# Swaps at a minibinder interface on xanthine dehydrogenase

The surface covered here is a patch of neighboring β-strands, bordered by a loop and touched at one edge by a helix. It belongs to xanthine dehydrogenase from Bacillales, and the binder is a 92-residue minibinder. All structures and binding outcomes below come from computation, not from experiment.

Target sequence: MENIYDILTLLKCSKPKAVLATIIEVEGSSYRKEGTSMLLLENGEKAGVLSAGCLEEDLFQRAADFFGTSKSATFTFNMKSEDDLLWGTGAGCNGIIHVLVQGIDEKLRKHLLTLGEFLKHGKTVTVVKKITHDLRVSHYLFISEDEYVFGEWEGAVSPNVKKLMLYGKEKSGVAFFNEHASYVYVHCFYPKPRLLLFGGGEDAIPLARLAAQTGFSVTVTDWRRSYCHREAFPLADELIVSFPHEVINKMTIQPKDFVVILTHNFQRDQEILSLLGKKQLQYVGLLGSANRTKRLFEGREVPPYIYSPVGLSIGAEGPEEIAVSIVAQLVQQQRLAVRESRTSA

Starting binder sequence: SESREEEKERAFEVVARLFVGFGIPPTIRKQKKINQVLDSNPELIALLVELQGDGFSPDEIVQALARKFRDRRVAKPFSPLIRDAGDAAGRR

The predicted pose of the binder on its target:
């Protein structure tokens, strides 16, 4: 799983000055690959992991003058066995990693929080960092999949930025950017898959919890305030107390988003299905029997994107096992969507 | 006034263009090696800055290195890096 969400959560909730450390190049084998990041606060708190050992303490010491500044540098760590005998890892993976450390000043903090907002709304974002000859960051930009640009960049952003976005989808690392005759670091941040639950009843609680723990961004919505509250859904990313038509008109629901309907209210489920029919969704899960589903569609053909009964057929009993069956189906569908996206490029 | 670091940055940009022209991939390891070469050869920095511009091909840059100093050893610091590019092209 990409750890950018943990990093951005800590950054948003914290006041201490910070640095962002990123593996930008690996030579040989390593425990983590290019694109892996870690947030270090000057008070010692951290989010993300770069290694299995004491690299983080060494990095913390080297970063002493960077916290909260615009300074940056690239440090090289030799993880080969002759240099790593004191670490005693036993992992057998040795190599050299190059770690870009970037102080988080007010501008970068704002841009990283903006990145978080794009990810929260299901948008892929590519970062491009210009690397100077002395291995510092002179300029950087973020560009969303819908081509919204932010950051601290020199001059106009050319149409050739799309080529860097495509490069970043293939791998993270250093590339050449011809228009500036410079090396750049490129990385693509992918949003968590999004799950929208219509219904905040007791059976939604284990579903929302397990989906969030599995790596889904979870929104729970119910028109009944007593059902849809933070104490019931501590891990949900968003809670919306509103009627279905207001939710669906307010939210930007994308075809790749997952929807599960479990309001236990026939008329509300019917309303939700009618409104969602215009969204070109690839997955809508319906709780209940196949017969109930036929009734909801009033004799019309049930669209192929409707999964009813929702979840994998595992003989699930009770809300916890039903949650397992549903999340397993969501993971299966997410893996299929990723495979099809790569083959259609 | 221009600092030594600014001159090295401009020189590095010329080397980066040269390496792309020879099919040498950009890596941090090679960037470090280029910096070592530039630090050891201040006359090379001055020549590379003179070669800034989008009108010079990789071959023209190499020829200018050889001609302008009338000493083929001015180009010698690039020999290992150019050999790597030749090896990659020849093996493929």
């Amino acid at each position: 799983m990409e750890n950018i969400y943990d990093i951005l959560t800590l950054l948003k909730c914290s006041k201490p000055k910070a640095v962002l450390a990123t593996i930008i190049e690996v030579e040989g084998s390593s425990y983590r690959k290019e694109g892996t990041s870690m947030l270090l606060l000057e008070n010692g708190e951290k989010a993300g992991v770069l290694s299995a050992g004491c690299l983080e303490e060494d990095l913390f010491q080297r970063a002493a003058d960077f916290f909260g500044t615009s300074k940056s540098a690239t440090f090289t760590f030799n993880m080969k066995s002759e240099d790593d005998l004191l670490w005693g890892t036993g992992a057998g993976c040795n190599g050299i990693i190059h770690v870009l450390v970037q102080g988080i000043d007010e501008k970068l903090r704002k841009h990283l929080l903006t990145l978080g907002e794009f990810l929260k709304h299901g948008k892929t974002v590519t970062v491009v960092k210009k690397i100077t000859h002395d291995l510092r960051v002179s300029h950087y930009l973020f560009i969303s999949e819908d081509e919204y640009v932010f950051g601290e960049w020199e001059g106009a952003v050319s149409p050739n930025v799309k080529k860097l976005m495509l490069y970043g989808k293939e791998k993270s690392g250093v590339a050449f950017f011809n228009e500036h005759a410079s090396y750049v670091y490129v990385h693509c941040f992918y949003p968590k898959p999004r799950l929208l639950l219509f219904g905040g009843g007791e059976d939604a609680i284990p579903l929302a919890r397990l989906a969030a723990q599995t790596g889904f961004s979870v929104t729970v919505t119910d028109w009944r305030r007593s059902y849809c509250h933070r104490e019931a859904f501590p891990l949900a990313d968003e809670l919306i107390v509103s009627f279905p038509h207001e939710v669906i008109n307010k939210m930007t629901i994308q075809p790749k988003d997952f929807v599960v309907i479990l309001t236990h209210n026939f008329q509300r489920d019917q309303e939700i299905l009618s409104l969602l029919g215009k969204k070109q969704l690839q997955y809508v899960g319906l709780l209940g029997s196949a017969n109930r589903t036929k009734r909801l569609f009033e004799g019309r053909e049930v669209p192929p994107y409707i999964y009813s009964p929702v979840g994998l057929s595992i003989g699930a009993e009770g809300p916890e096992e039903i949650a397992v069956s549903i999340v397993a189906q969501l993971v299966q569908q997410q893996r299929l969507a990723v495979r099809e996206s790569r083959t259609s490029a | 006034s221009e600092s030594r670091e600014e001159e090295k940055e401009r020189a590095f940009e010329v080397v980066a263009r040269l390496f792309v022209g020879f099919g040498i991939p950009p890596t941090i390891r090679k960037q470090k090696k280029i910096n070592q070469v530039l630090d050891s050869n201040p006359e090379l920095i001055a020549l590379l800055v003179e070669l800034q511009g989008d009108g010079f091909s990789p071959d023209e840059i190499v020829q200018a290195l050889a001609r302008k100093f009338r000493d083929r050893r001015v180009a010698k610091p690039f020999s290992p890096l150019i050999r790597d590019a030749g090896d990659a092209a020849g093996r493929r």

The target's strands offer greasy and aromatic side chains (Ile24, Val174, Phe176, Tyr183) beside acidic Glu25 and Glu27. Its loop, Thr132 to Arg136, adds His133, Leu135 and exposed backbone. In the starting model, binder helix 1 lies over His133, Phe176 and Tyr183, while helix 2 reaches the loop and the strands around Glu25 and Thr76. Each round is compared with the parent, the best design so far.

## Round 1: Pro26→Met/Ile28→Val/Asp54→Glu

This triple swap is expected to reduce affinity strongly, and the parent stays. In the parent, loop residue Pro26 touches the target's Val174, Ala175 and Tyr183. Ile28, in helix 2, nestles among Ile24, Glu25, His98, Leu135 and Val174, and its backbone hydrogen-bonds to Glu25. Asp54, in helix 3, has no steady contact. The variant's placement is uncertain, so its new contacts cannot be read. Val is smaller than Ile and may fill the site less well, but the three swaps are not separated.

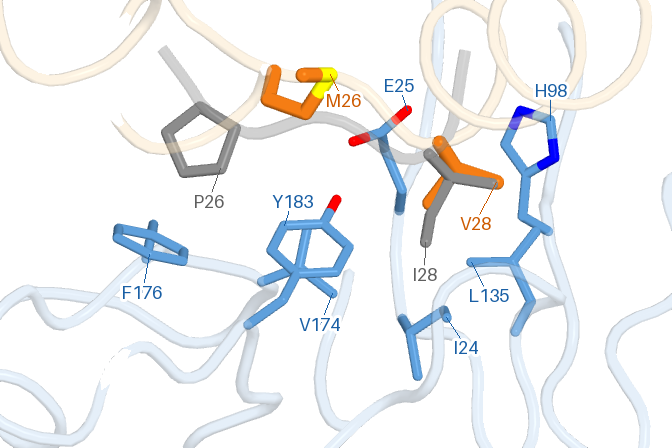
Close-up of Pro26→Met and Ile28→Val near target residues Ile24, Glu25, His98, Leu135, Val174, Phe176 and Tyr183, with old side chains gray, new ones orange and the target blue. These views use one predicted model apiece and draw its polar contacts as dashes; the description keeps to bonds found in a majority of the models.

## Round 2: Glu5→Asp/Lys8→Met/Val20→Tyr/Pro25→Lys

The combination outperforms the parent in silico and becomes the new parent. In helix 1, Asp5 keeps Glu5's hydrogen bond to the target's His133 and adds a salt bridge with Arg136. Met8 and Tyr20 still pack against His133 and Phe176, as Lys8 and Val20 did. Loop residue Lys25 sits near the target's Lys171, a like charge. Gln31 and Asn35 lose contacts with His133. The new salt bridge may help, though no single swap can claim the gain.

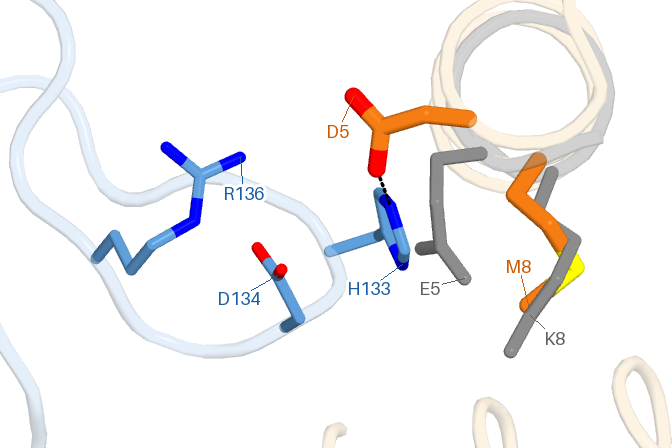
Close-up of Glu5→Asp and Lys8→Met near target residues His133, Asp134 and Arg136.

## Round 3: Met8→Ile/Glu13→Asp/Ala16→Leu

These helix 1 swaps are expected to reduce affinity strongly, so the parent is retained. Ile8 still packs against the target's His133. Asp13, shorter than Glu13, has only marginal contact with Ala181. Leu16 keeps Ala16's contacts with Phe176 and Tyr183 and adds Ser182, while the binder's Phe12 loses Tyr183. The bulkier Leu may disturb that neighboring contact, but the swaps were made together.

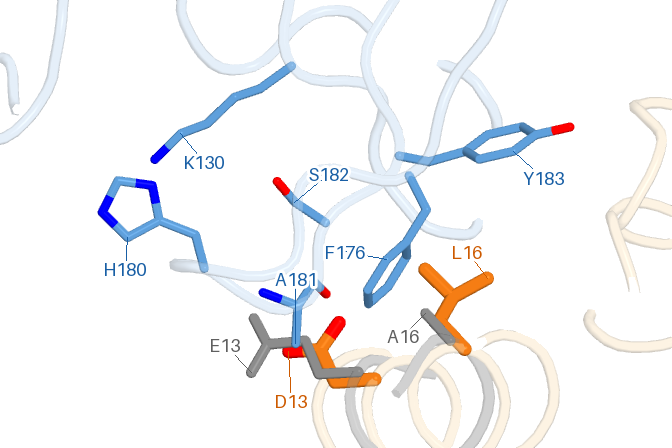
Close-up of Ala16→Leu and Glu13→Asp near target residues Lys130, Phe176, His180, Ala181, Ser182 and Tyr183.

## Round 4: Phe12→Met/Thr27→Asn

The pair underperforms the parent in silico and is not kept. Phe12, in helix 1, packs against both His133 and Tyr183 of the target; Met12 holds only His133. Loop residue 27 grazes the target's Glu25 before and after. Met lacks an aromatic ring, which may explain the lost contact with Tyr183.

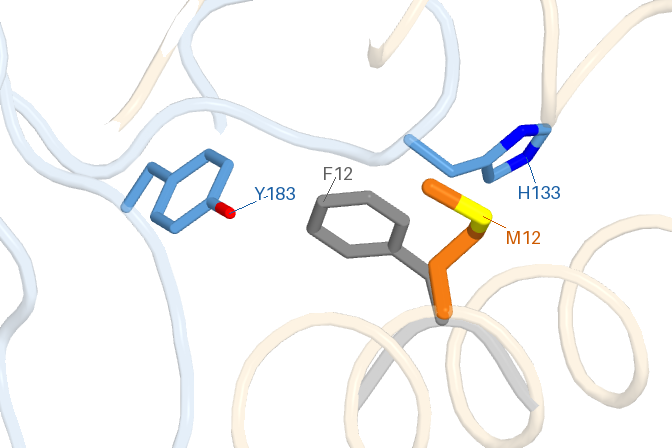
Close-up of Phe12→Met near target residues His133 and Tyr183.

## Round 5: Glu13→Phe/Tyr20→Phe

Here affinity is expected to fall, and the parent stands. Both positions are in helix 1. Phe13 keeps Ala181 and adds Phe176 and Ser182 on the target; Phe20 keeps Phe176 and adds Asn178, to which the binder's Arg17 now hydrogen-bonds. Against these gains, Asp5 loses its salt bridge with Arg136. That loss may contribute, but the contacts do not fully explain the result.

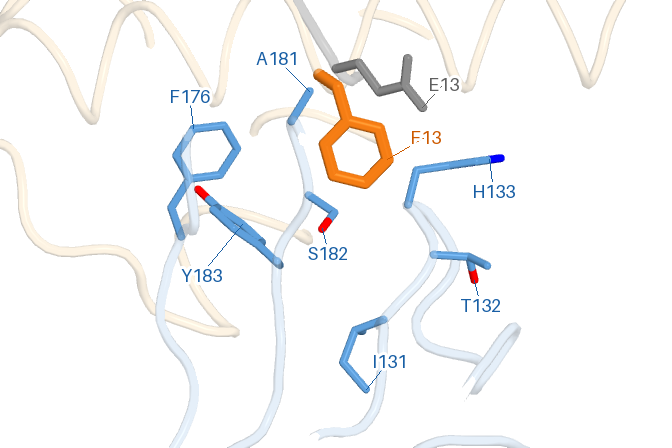
Close-up of Glu13→Phe near target residues Ile131, Thr132, His133, Phe176, Ala181, Ser182 and Tyr183.

## Round 6: Glu9→Asp/Glu13→Pro/Ile28→Tyr

The triple swap is expected to reduce affinity strongly; the parent is unchanged. In the parent, helix 1 residue Glu9 packs against the target's Thr132 and His133 and hydrogen-bonds to the backbone of His133. Glu13 meets Ala181, and Ile28 fills its site beside Ile24 and Leu135. The model gives no reliable placement for the variant. Pro commonly disrupts helices, a plausible but unisolated cause.

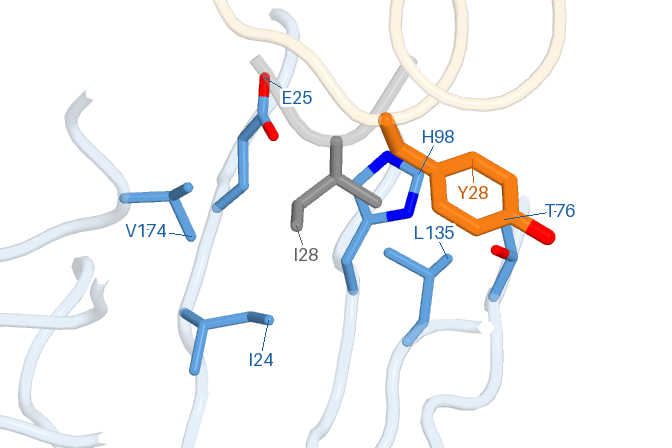
Close-up of Ile28→Tyr near target residues Ile24, Glu25, Thr76, His98, Leu135 and Val174.

## Round 7: Glu9→Lys/Tyr20→Phe/Gln31→Glu

This set underperforms by a wide margin in silico, leaving the parent in place. Glu9 and helix 2 residue Gln31 each hydrogen-bond to the target loop's backbone, at His133 and Thr132 respectively; Tyr20 packs against Phe176. The variant's pose is too uncertain to show what replaces these contacts. Two charge changes beside one loop may be costly, though their effects cannot be divided.

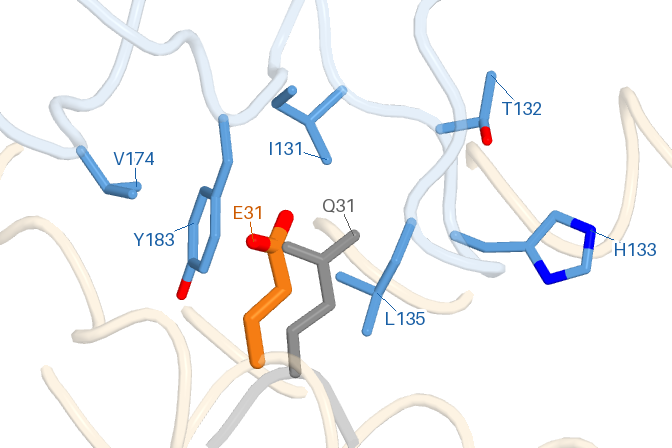
Gln31→Glu laid onto the earlier design's pose, near target residues Ile131, Thr132, His133, Leu135, Val174 and Tyr183.

## Round 8: Glu9→Ile/Gln31→Asn

A large drop in affinity is expected, and the parent remains. The parent's Glu9 and Gln31 both hydrogen-bond to the target's loop, with Gln31 also packing against Leu135 and Tyr183. No dependable pose emerges for the variant. Ile9 has no side-chain group for hydrogen bonding and Asn31 is shorter than Gln; either may weaken the hold on the loop.

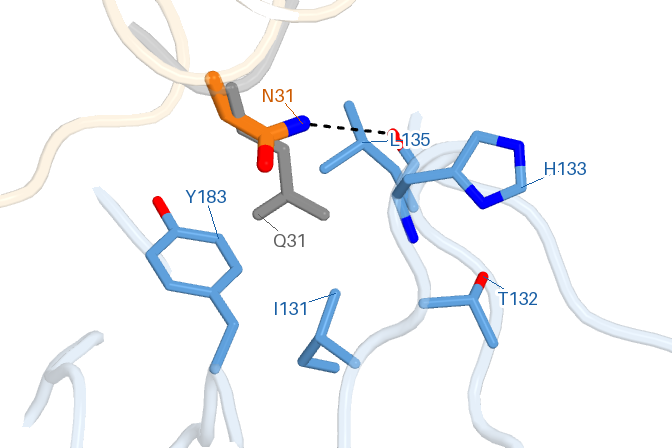
Close-up of Gln31→Asn near target residues Ile131, Thr132, His133, Leu135 and Tyr183.

## Round 9: Glu9→Gln/Arg29→Glu

Predicted affinity is about the same, and the parent is kept. Gln9 preserves the contacts with the target's Thr132 and His133, including the hydrogen bond to the His133 backbone. In helix 2, Arg29 gives up its salt bridge with the target's Glu27, and Glu29 places a like charge there instead. Gln is close to Glu in size and still polar, which may be why position 9 tolerates it. The contacts do not show why the loss at position 29 has so little visible effect.

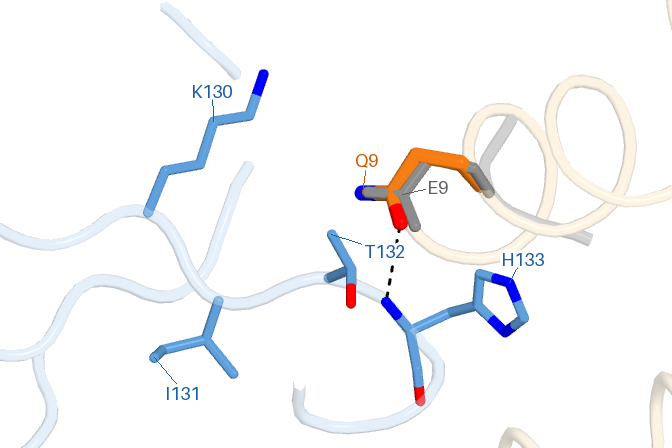
Close-up of Glu9→Gln near target residues Lys130, Ile131, Thr132 and His133.

## Round 10: Glu13→Phe/Ile28→Glu

The pair is expected to reduce affinity strongly, so the parent carries on. Glu13 touches the target's Ala181, while Ile28 packs among Ile24, His98, Leu135 and Val174 close to Glu25. The variant has no trustworthy pose. Glu28 would bring a negative charge to a largely greasy site near an acidic residue, a likely but unisolated problem.

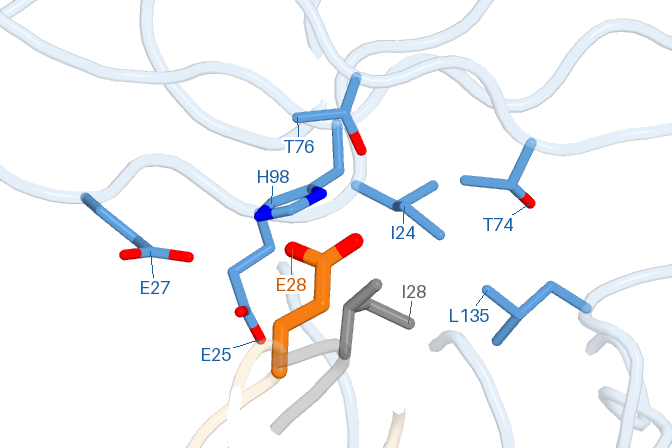
Ile28→Glu laid onto the earlier design's pose, near target residues Ile24, Glu25, Glu27, Thr74, Thr76, His98 and Leu135.

## Round 11: Glu13→Gly/Arg17→Leu

This helix 1 pair outperforms the parent in silico and becomes the new parent. Gly13 nearly gives up Ala181, but Leu17 packs against the target's Phe176, where Arg17 made only marginal contact. Elsewhere, the binder's Lys25 gains a salt bridge with the target's Glu25 and packs against Val174; Thr27 reaches Glu27. Gln31 loses its hydrogen bond to the Thr132 backbone. Greasy Leu probably suits Phe176 better than charged Arg, though the two swaps arrive together.

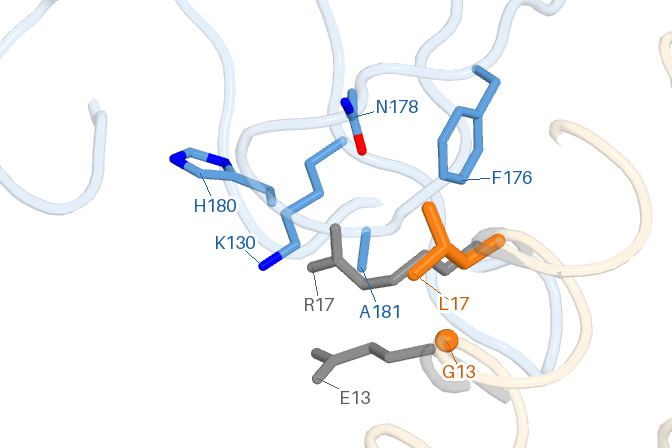
Close-up of Arg17→Leu and Glu13→Gly near target residues Lys130, Phe176, Asn178, His180 and Ala181.

## Round 12: Glu9→Asn/Phe12→Ala/Ile28→Val

Affinity is expected to fall sharply, and the parent stays. Asn9 keeps its contacts with the target's Thr132 and His133. Ala12 retains His133 but loses Tyr183, and Val28 loses Leu135 while keeping its backbone hydrogen bond to Glu25. Lys25 and Thr27 also lose their recent gains. The smaller side chains at 12 and 28 may leave the interface underfilled.

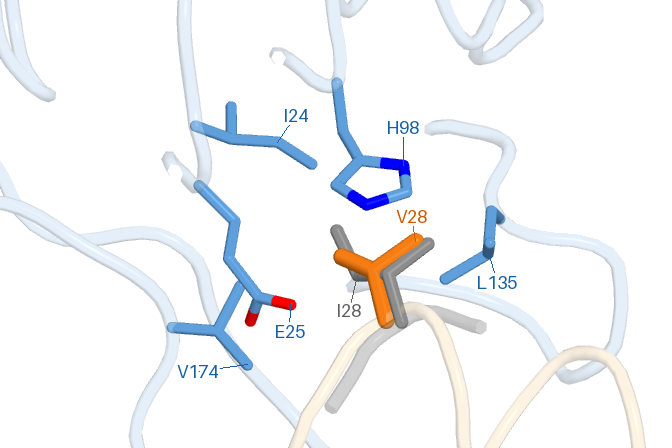
Close-up of Ile28→Val near target residues Ile24, Glu25, His98, Leu135 and Val174.

## Round 13: Glu9→Asp/Ile28→Val

The two swaps underperform by a wide margin in silico; the parent holds. Asp9 still hydrogen-bonds to the target's His133 backbone but no longer packs against Thr132. Val28 keeps all of Ile28's contacts. Elsewhere, Lys25 loses the target's Glu25 and Val174, and Thr27 loses Glu27, although Pro26 and Gln31 gain contacts. Shorter Asp may reach the loop less well, but the contacts only partly account for so large a drop.

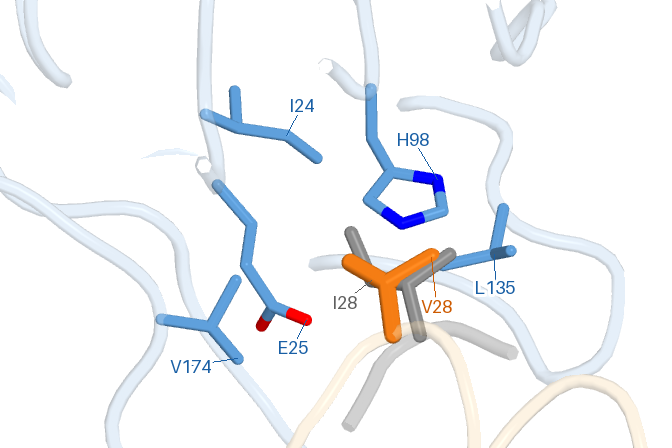
Close-up of Ile28→Val beside Ile24, Glu25, His98, Leu135 and Val174 of the target.

## Round 14: Val14→Ile/Lys32→Arg/Asn35→Val

The triple swap is expected to enhance affinity and becomes the new parent. In helix 2, Arg32 keeps Lys32's hydrogen bond to the target's Thr76 and packing on Leu135, and adds a hydrogen bond to the Thr74 backbone. Val35 still packs against His133 but loses Asn35's hydrogen bond. Position 14, in helix 1, has no steady contact either way. Glu9 and Gln31 gain hydrogen bonds to the loop, while Asp5 loses one to His133. Arg's larger polar group may explain the added bond, but credit for the outcome is shared.

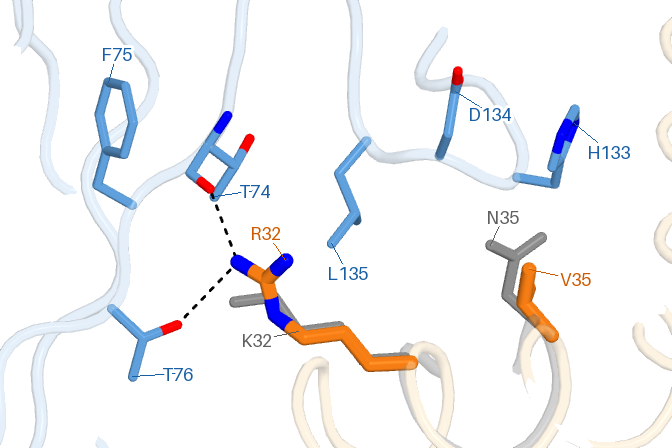
Close-up of Lys32→Arg and Asn35→Val near target residues Thr74, Phe75, Thr76, His133, Asp134 and Leu135.

## The best design overall

The parent after round 14 is the overall best, with a predicted affinity far better than the start's.

Final binder sequence: SESRDEEMERAFGIVALLFYGFGIKPTIRKQRKIVQVLDSNPELIALLVELQGDGFSPDEIVQALARKFRDRRVAKPFSPLIRDAGDAAGRR

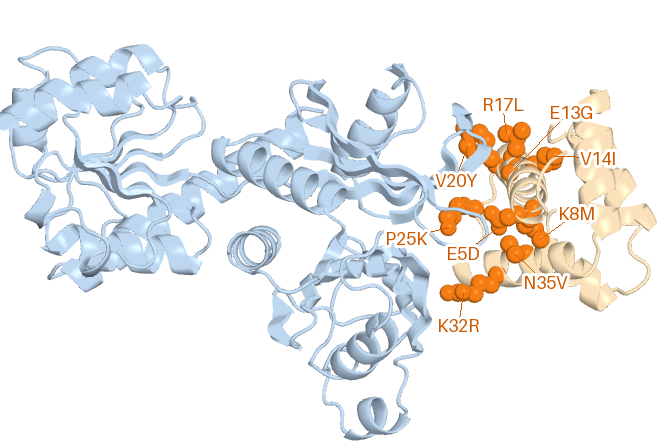
The whole final complex, with the target pale blue, the binder pale orange and the side chains that differ from the start shown as orange spheres.

## What this target wants from a binder

The predictions favor a greasy, well-fitted side chain at position 28, against the target's Ile24, His98 and Leu135. Ile is the best found; Val, Tyr and Glu all appear in much weaker designs, though never alone. Position 12 favors aromatic Phe, which spans His133 and Tyr183; designs with Met or Ala there fare worse, again alongside other swaps.

The target's loop favors polar partners of the right length. Glu9 and Gln31 both hydrogen-bond to its backbone. Gln at 9 appears tolerable, while designs with Asp, Asn, Lys or Ile there do much worse, always alongside other swaps. Glu and Asn at 31 share that uncertainty.

Around Phe176, the favored set is Ala16, Leu17 and Tyr20, with Gly at 13. Bulky Phe or helix-breaking Pro at 13 is best avoided, as is Leu at 16, though each was tried only in combination. Charge pairing looks useful where Asp5 meets Arg136 and Lys25 meets Glu25, and Arg32 suits the polar edge at Thr74 and Thr76. The salt bridge from Arg29 to Glu27 seems less critical, since a design without it is predicted to do about as well.